# Mutating a minibinder against a brine shrimp MD-2-related protein

The target was an MD-2-related lipid-recognition domain-containing protein from the brine shrimp Artemia franciscana, or possibly a single domain of it.

Target sequence: MKHLTVFALAFVAFADARYMAKIGTLMDCGGISANVTGQFYTDPIPVPGEGFGAFDFVLSQDLPMDLVLEKMAWKIETGEVIPCLGLAGGFMGSCTIKLCESLDQIPDFFCPFFPENLPCNCPFLATSGTVKLNLTFSEEYIMYGPGDYEQKLRLISEANPEENLACVDIKYTLINA

Starting minibinder, 76 residues: SNEDLYEAKIQAKSEYELTIDAFEDEDGDIHFTLKVKDEDGKIYEKEQVLFSYEITPSAVFVINGERVVVWLKRLN

Co-folded model of the target and the binder:
Amino acid sequence: MKHLTVFALAFVAFADARYMAKIGTLMDCGGISANVTGQFYTDPIPVPGEGFGAFDFVLSQDLPMDLVLEKMAWKIETGEVIPCLGLAGGFMGSCTIKLCESLDQIPDFFCPFFPENLPCNCPFLATSGTVKLNLTFSEEYIMYGPGDYEQKLRLISEANPEENLACVDIKYTLINA
Amino acid sequence: SNEDLYEAKIQAKSEYELTIDAFEDEDGDIHFTLKVKDEDGKIYEKEQVLFSYEITPSAVFVINGERVVVWLKRLN
């Protein structure tokens, strides 16, 4: 009775899994007031970590004062909606905010992304320009695992929330680092 | 609980009981105490603030390796 009962000494050092986020697409998903194109300069993006890019936009008409920024994020394979991880999550997760009020109350969050010659306040008047883009992946993203993800940002009016003023869709893939 | 102040939904694979206490302060922020009770009767508690500029934040609990998400939506 010889036992190669080698019970593995459990090296139970589970390091948290670390991923890289590869950007797949960044697309204008349609809006009546703005057209948007963009790209990421950081690709792949470390998880946890952050990546940077830019949106070029053409705003064809003045925006109303009742602006809402809606973020929806989900894992494509499962349909699992990513919860709002807060503003510290860098637009990651499914968050919805009153944009004009947020520019007044927490300007340091959004205003660094504005070009210097564009006022960081409402009302937004018809113009064109470039805004910075930041994708931040918090530690909580590790628990969602590798796979394909989609994030959709909608700029809408509270008075007419079914109509996109602007829309951006971002697809990315988390892979093992 | 103020039915005109917020909506809440729980998202989980297992069954949980959600209890919410909430109040709005003078700045328009909504303060939540969220209690999630599992099948064994253990209670997990979080406090959450919905700032006046926020519409749909969420609170996330990790219970026995499962993500339990409480979705909150401002109604006022």

The site on the target comprised a strand running from Cys95 to Lys98, a loop including Glu80, Val81 and Pro83, and helical patches around Glu101 to Gln105 and at Met143 and Tyr144. Every complex described here was modeled, and every binding outcome was predicted rather than measured.

Each design was made by mutating the best binder so far, called the baseline, and was then compared with it.

## Tyr53 to Trp

Mutating Tyr53 to Trp left predicted binding about the same. From a binder loop, the tyrosine lay against target Glu101, Ser102, Gln105 and Ile106 and shared a backbone hydrogen bond with target Lys98. Tryptophan kept these contacts and reached target Phe91 and Ile97, but binder Ser52 lost its hydrogen bond to target Gln105. Gain and loss may have canceled, and the mutation was not kept.

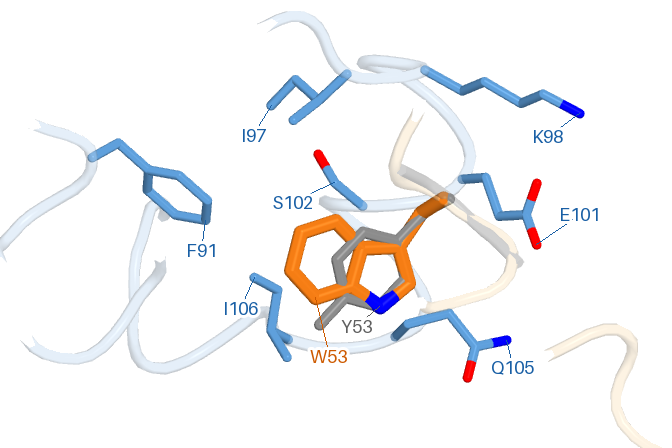
Tyr53 to Trp, with the old side chain in gray, the new one in orange and target residues, including Phe91, Ile97 and Gln105, in blue. In every panel, a dashed line is a polar contact in that particular model; a bond that most other predictions lack is treated as absent in the text.

## Ser52 to Trp and Arg74 to Lys

Together, Ser52 to Trp and Arg74 to Lys were expected to reduce affinity greatly. Tryptophan traded serine's hydrogen bond for packing against target Glu101 and Gln105, while binder Tyr53 lost contact with that glutamate. Arg74 had only grazed target Lys98, and its replacement made no lasting contact. The bulky ring may have crowded the binder loop, although neither mutation was tested alone.

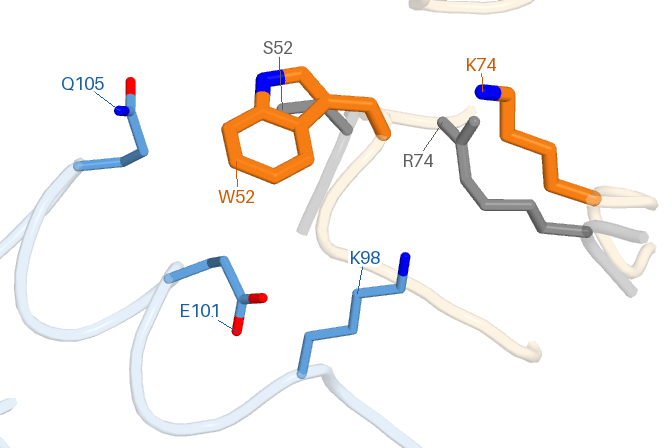
Ser52 to Trp and Arg74 to Lys, with target Lys98, Glu101 and Gln105.

## Val60 to Ile and Arg67 to Met

Predicted affinity hardly moved with Val60 to Ile and Arg67 to Met, so the baseline stood. Isoleucine rested on target Pro83, as valine had. Methionine gave up arginine's salt bridge to target Glu80 and hydrogen bond to the target Met143 backbone, settling against Met143 and Tyr144 instead. Nonpolar packing may have compensated for the polar losses.

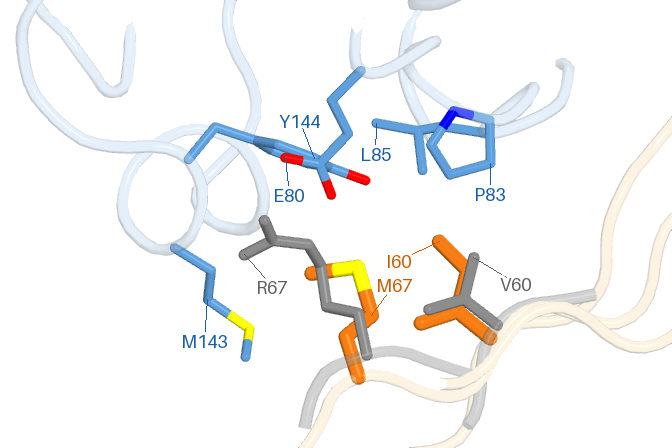
Val60 to Ile and Arg67 to Met, with target Glu80, Pro83, Met143 and Tyr144.

## Tyr53 to Asp and Ile55 to Asp

The design carrying Tyr53 to Asp and Ile55 to Asp was expected to be a far weaker binder. Ile55 had nestled against target Val68, Thr96, Ile97 and Lys98, pairing its backbone with Thr96. The mutant could not be placed reliably on the target, so its contacts were unknown. Short, charged aspartates are costly to strip of water and probably substituted poorly for two packing side chains.

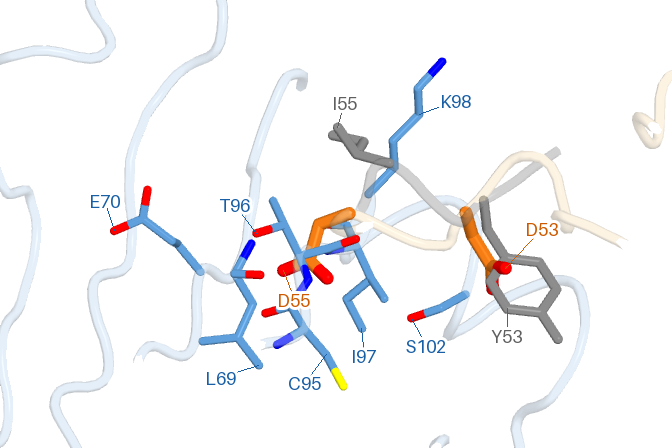
Tyr53 to Asp and Ile55 to Asp, overlaid on the baseline pose, with target Thr96, Ile97, Lys98 and Ser102.

## Thr56 to Ser

Thr56 to Ser made little difference to predicted binding and was not adopted. Serine preserved the backbone pairing with target Thr96 and a hydrogen bond to its side chain, but lost threonine's packing and further bond to that residue's backbone. The pairing of the strands seemed to matter more than threonine's methyl group.

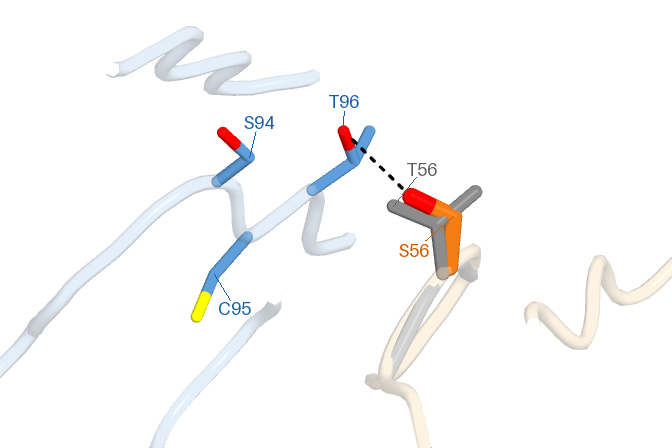
Thr56 to Ser, with target Ser94, Cys95 and Thr96.

## Asp29 to Asn and Trp71 to Phe

Combining Asp29 to Asn with Trp71 to Phe was predicted to stabilize the complex, and this design became the baseline. Binder position 29 had no persistent target contact before or after. The smaller ring at 71 kept target Val81 and Pro83 while releasing Ile82 and Ser94. Binder Gln11 gained contact with target Glu80 and a hydrogen bond to the target Val81 backbone, whereas binder Arg67 lost its salt bridge. The benefit could not be assigned to either mutation alone.

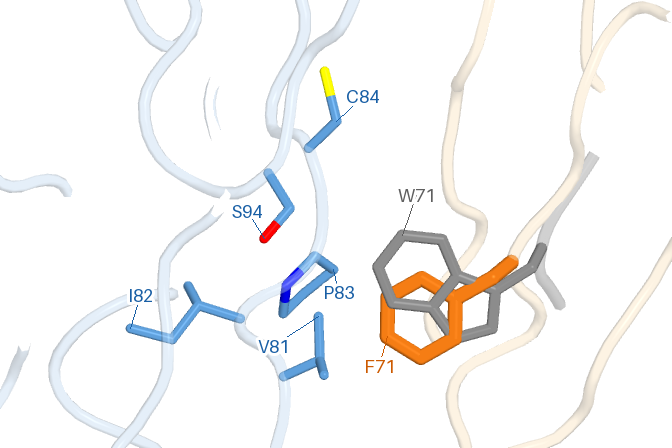
Trp71 to Phe, with target Val81, Ile82, Pro83 and Ser94.

## Ser14 to Gly and Phe71 to Arg

Predicted binding was weaker with Ser14 to Gly and Phe71 to Arg. Neither residue at 14 engaged the target steadily. Arginine at 71 merely brushed target Met72 and Val81, and binder Gln11 and Ser58 lost contacts with the target loop, although the salt bridge from binder Arg67 returned. Lost aromatic packing was a plausible cause, but glycine's flexibility may have contributed.

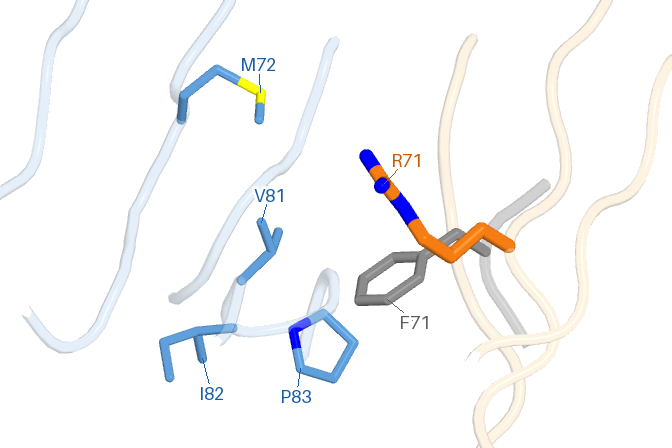
Phe71 to Arg, with target Met72, Val81, Ile82 and Pro83.

## Tyr53 to Trp and Ile55 to Thr

Pairing Tyr53 to Trp with Ile55 to Thr was predicted to destabilize the complex severely. No trustworthy binding arrangement emerged. Because Trp53 had been tolerated in the starting binder, suspicion fell on Thr55. Threonine branches like isoleucine but is smaller and more polar, which may have suited the patch around target Val68 poorly.

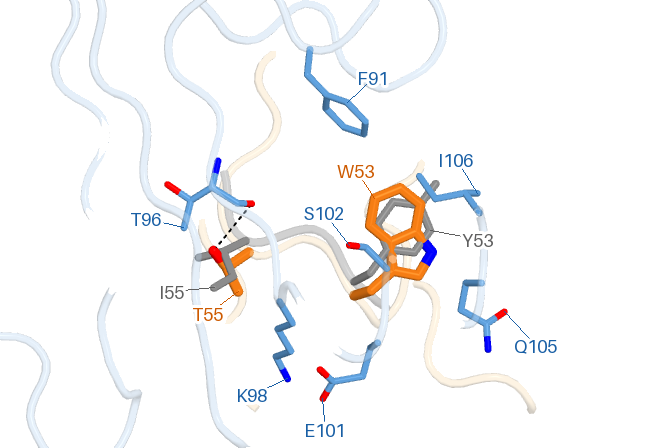
Tyr53 to Trp and Ile55 to Thr, with target Phe91, Thr96, Lys98 and Gln105.

## Glu54 to Ile and Ile55 to Glu

A large drop in affinity was expected from Glu54 to Ile and Ile55 to Glu, which swapped two neighbors. Again the binder's placement was uncertain. Glu54 had only skimmed the target, whereas Ile55 had packed against it. Moving the charge into that packed position likely carried a cost that an isoleucine next door could not repay.

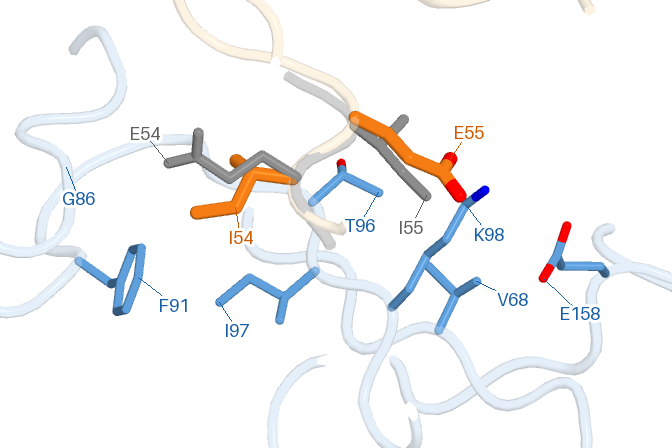
Glu54 to Ile and Ile55 to Glu, with target Val68, Phe91, Thr96 and Lys98.

## Pro57 to Asn

Pro57 to Asn was expected to enhance affinity and joined the baseline. Proline had lightly touched target Cys84, and asparagine added only a glancing contact with target Cys95. Elsewhere, binder Arg67 regained its salt bridge to target Glu80, and binder Arg74 no longer sat near the like-charged target Lys98. Proline restricts the backbone and lacks an amide hydrogen, so replacing it may have let this binder strand settle more favorably.

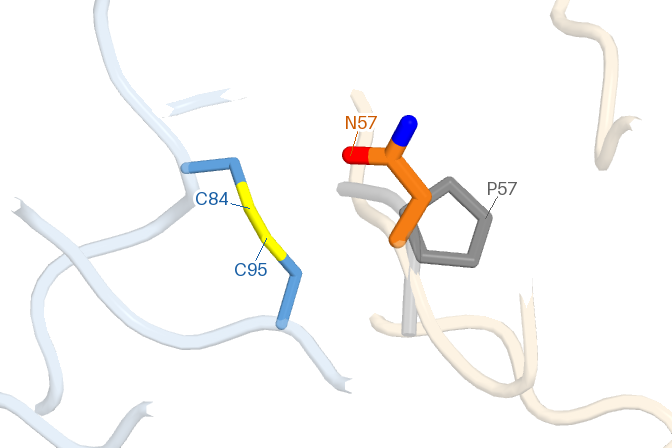
Pro57 to Asn, with target Cys84 and Cys95.

## Phe71 to Gln

With Phe71 to Gln, the design was expected to be a weaker binder. Glutamine found no stable partner where the ring had covered target Val81 and Pro83. Those two residues also lost their contacts with binder Gln11 and Val60, respectively. This single mutation suggested that the target loop preferred a broad nonpolar surface to a flexible polar chain.

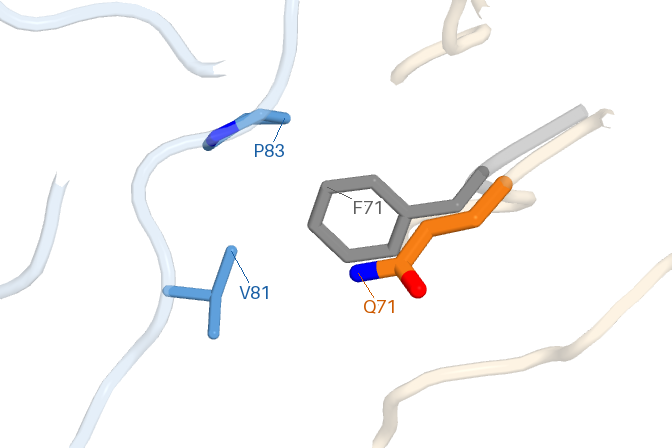
Phe71 to Gln, with target Val81 and Pro83.

## Phe71 to Trp

Reverting Phe71 to Trp left predicted affinity essentially unchanged, and phenylalanine stayed. Tryptophan recovered contacts with target Ile82 and Ser94, while binder Gln11 let go of target Val81. Either aromatic ring apparently served, a reason for caution in crediting the earlier gain to phenylalanine alone.

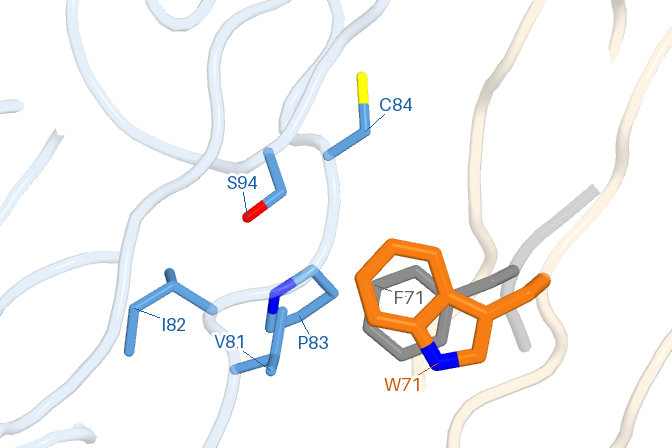
Phe71 to Trp, with target Val81, Ile82, Pro83 and Ser94.

## Tyr53 to Ile

Tyr53 to Ile was predicted to have little effect on the stability of the complex and was set aside. Isoleucine retained tyrosine's packing partners and the backbone bond to target Lys98, and added target Leu87. An aromatic ring therefore seemed unnecessary here.

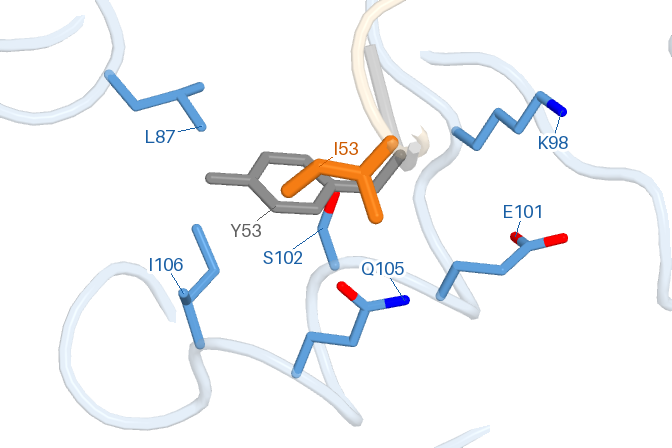
Tyr53 to Ile, with target Leu87, Lys98, Gln105 and Ile106.

## Glu54 to Val and Asn57 to His

Glu54 to Val with Asn57 to His gave similar predicted binding, leaving the baseline in place. Faint contacts became firmer, with valine against target Leu87 and histidine against target Cys84, yet the extra packing brought no clear benefit. Tolerance of a nonpolar residue at 54 also pointed to Glu55 as the likelier problem in the earlier swap.

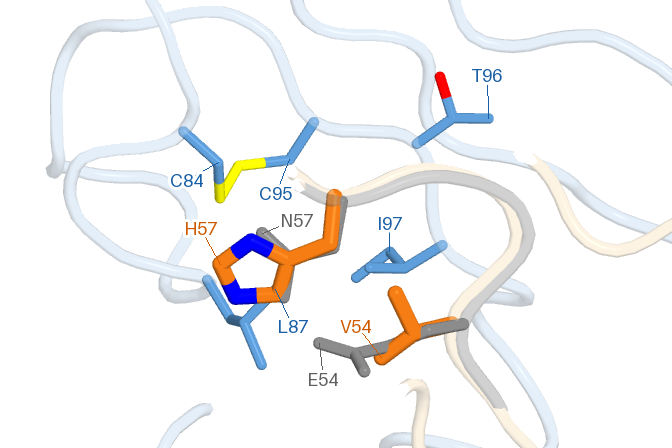
Glu54 to Val and Asn57 to His, with target Cys84, Leu87 and Cys95.

## Tyr53 to Leu and Val60 to Ile

No appreciable change in affinity was expected from Tyr53 to Leu with Val60 to Ile, and neither was retained. Leucine exchanged target Glu101 and Ser102 for Leu87 and Ile97 while keeping Gln105, Ile106 and the backbone bond. Isoleucine again sat on target Pro83. Both binder positions appeared to accept more than one hydrophobic shape.

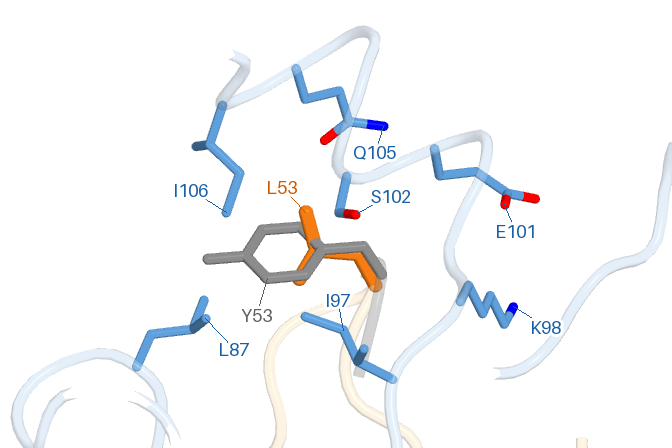
Tyr53 to Leu, with target Leu87, Ile97, Gln105 and Ile106.

## Val62 to Leu

Predicted binding held roughly steady after Val62 to Leu, which was not carried forward. Valine had scarcely reached target Met143, and leucine made no consistent contact, suggesting a position at the margin of the interface.

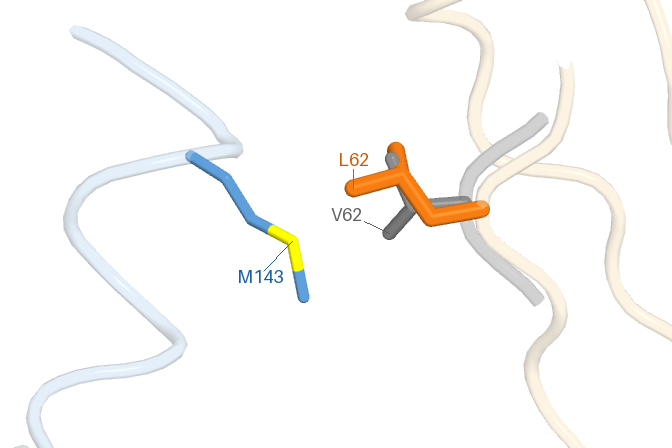
Val62 to Leu, with target Met143.

## The final design and what the target favored

The best design carried Asp29 to Asn, Pro57 to Asn and Trp71 to Phe, and was expected to be a far stronger binder than the starting one.

Final sequence: SNEDLYEAKIQAKSEYELTIDAFEDEDGNIHFTLKVKDEDGKIYEKEQVLFSYEITNSAVFVINGERVVVFLKRLN

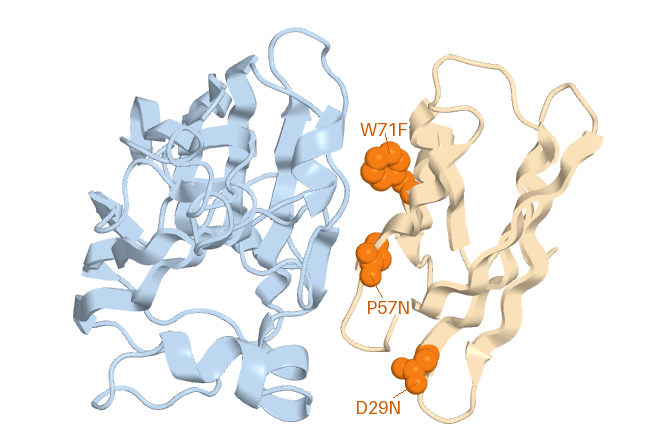
The final complex, with the target in pale blue, the binder in pale orange and side chains that differ from the start as orange spheres.

The predictions favored a binder whose backbone paired with target Thr96 and Lys98 through positions 53, 55 and 56. Binder position 55 appeared to need a hydrophobic side chain such as isoleucine, although it was never mutated alone. Position 53 accepted large aromatic or aliphatic residues, and 56 took threonine or serine. At 57, asparagine was preferred to proline, and histidine was tolerated alongside Val54.

Against target Val81 and Pro83, the models favored phenylalanine or tryptophan at binder position 71, supported by valine or isoleucine at 60 and by the unvaried Val69 and Gln11. Binder Arg67 linked target Glu80, Met143 and Tyr144, but its salt bridge seemed dispensable.

The predictions argued against polar or charged replacements at binder positions 55 and 71, proline at 57, and the combination of Trp52 with Lys74.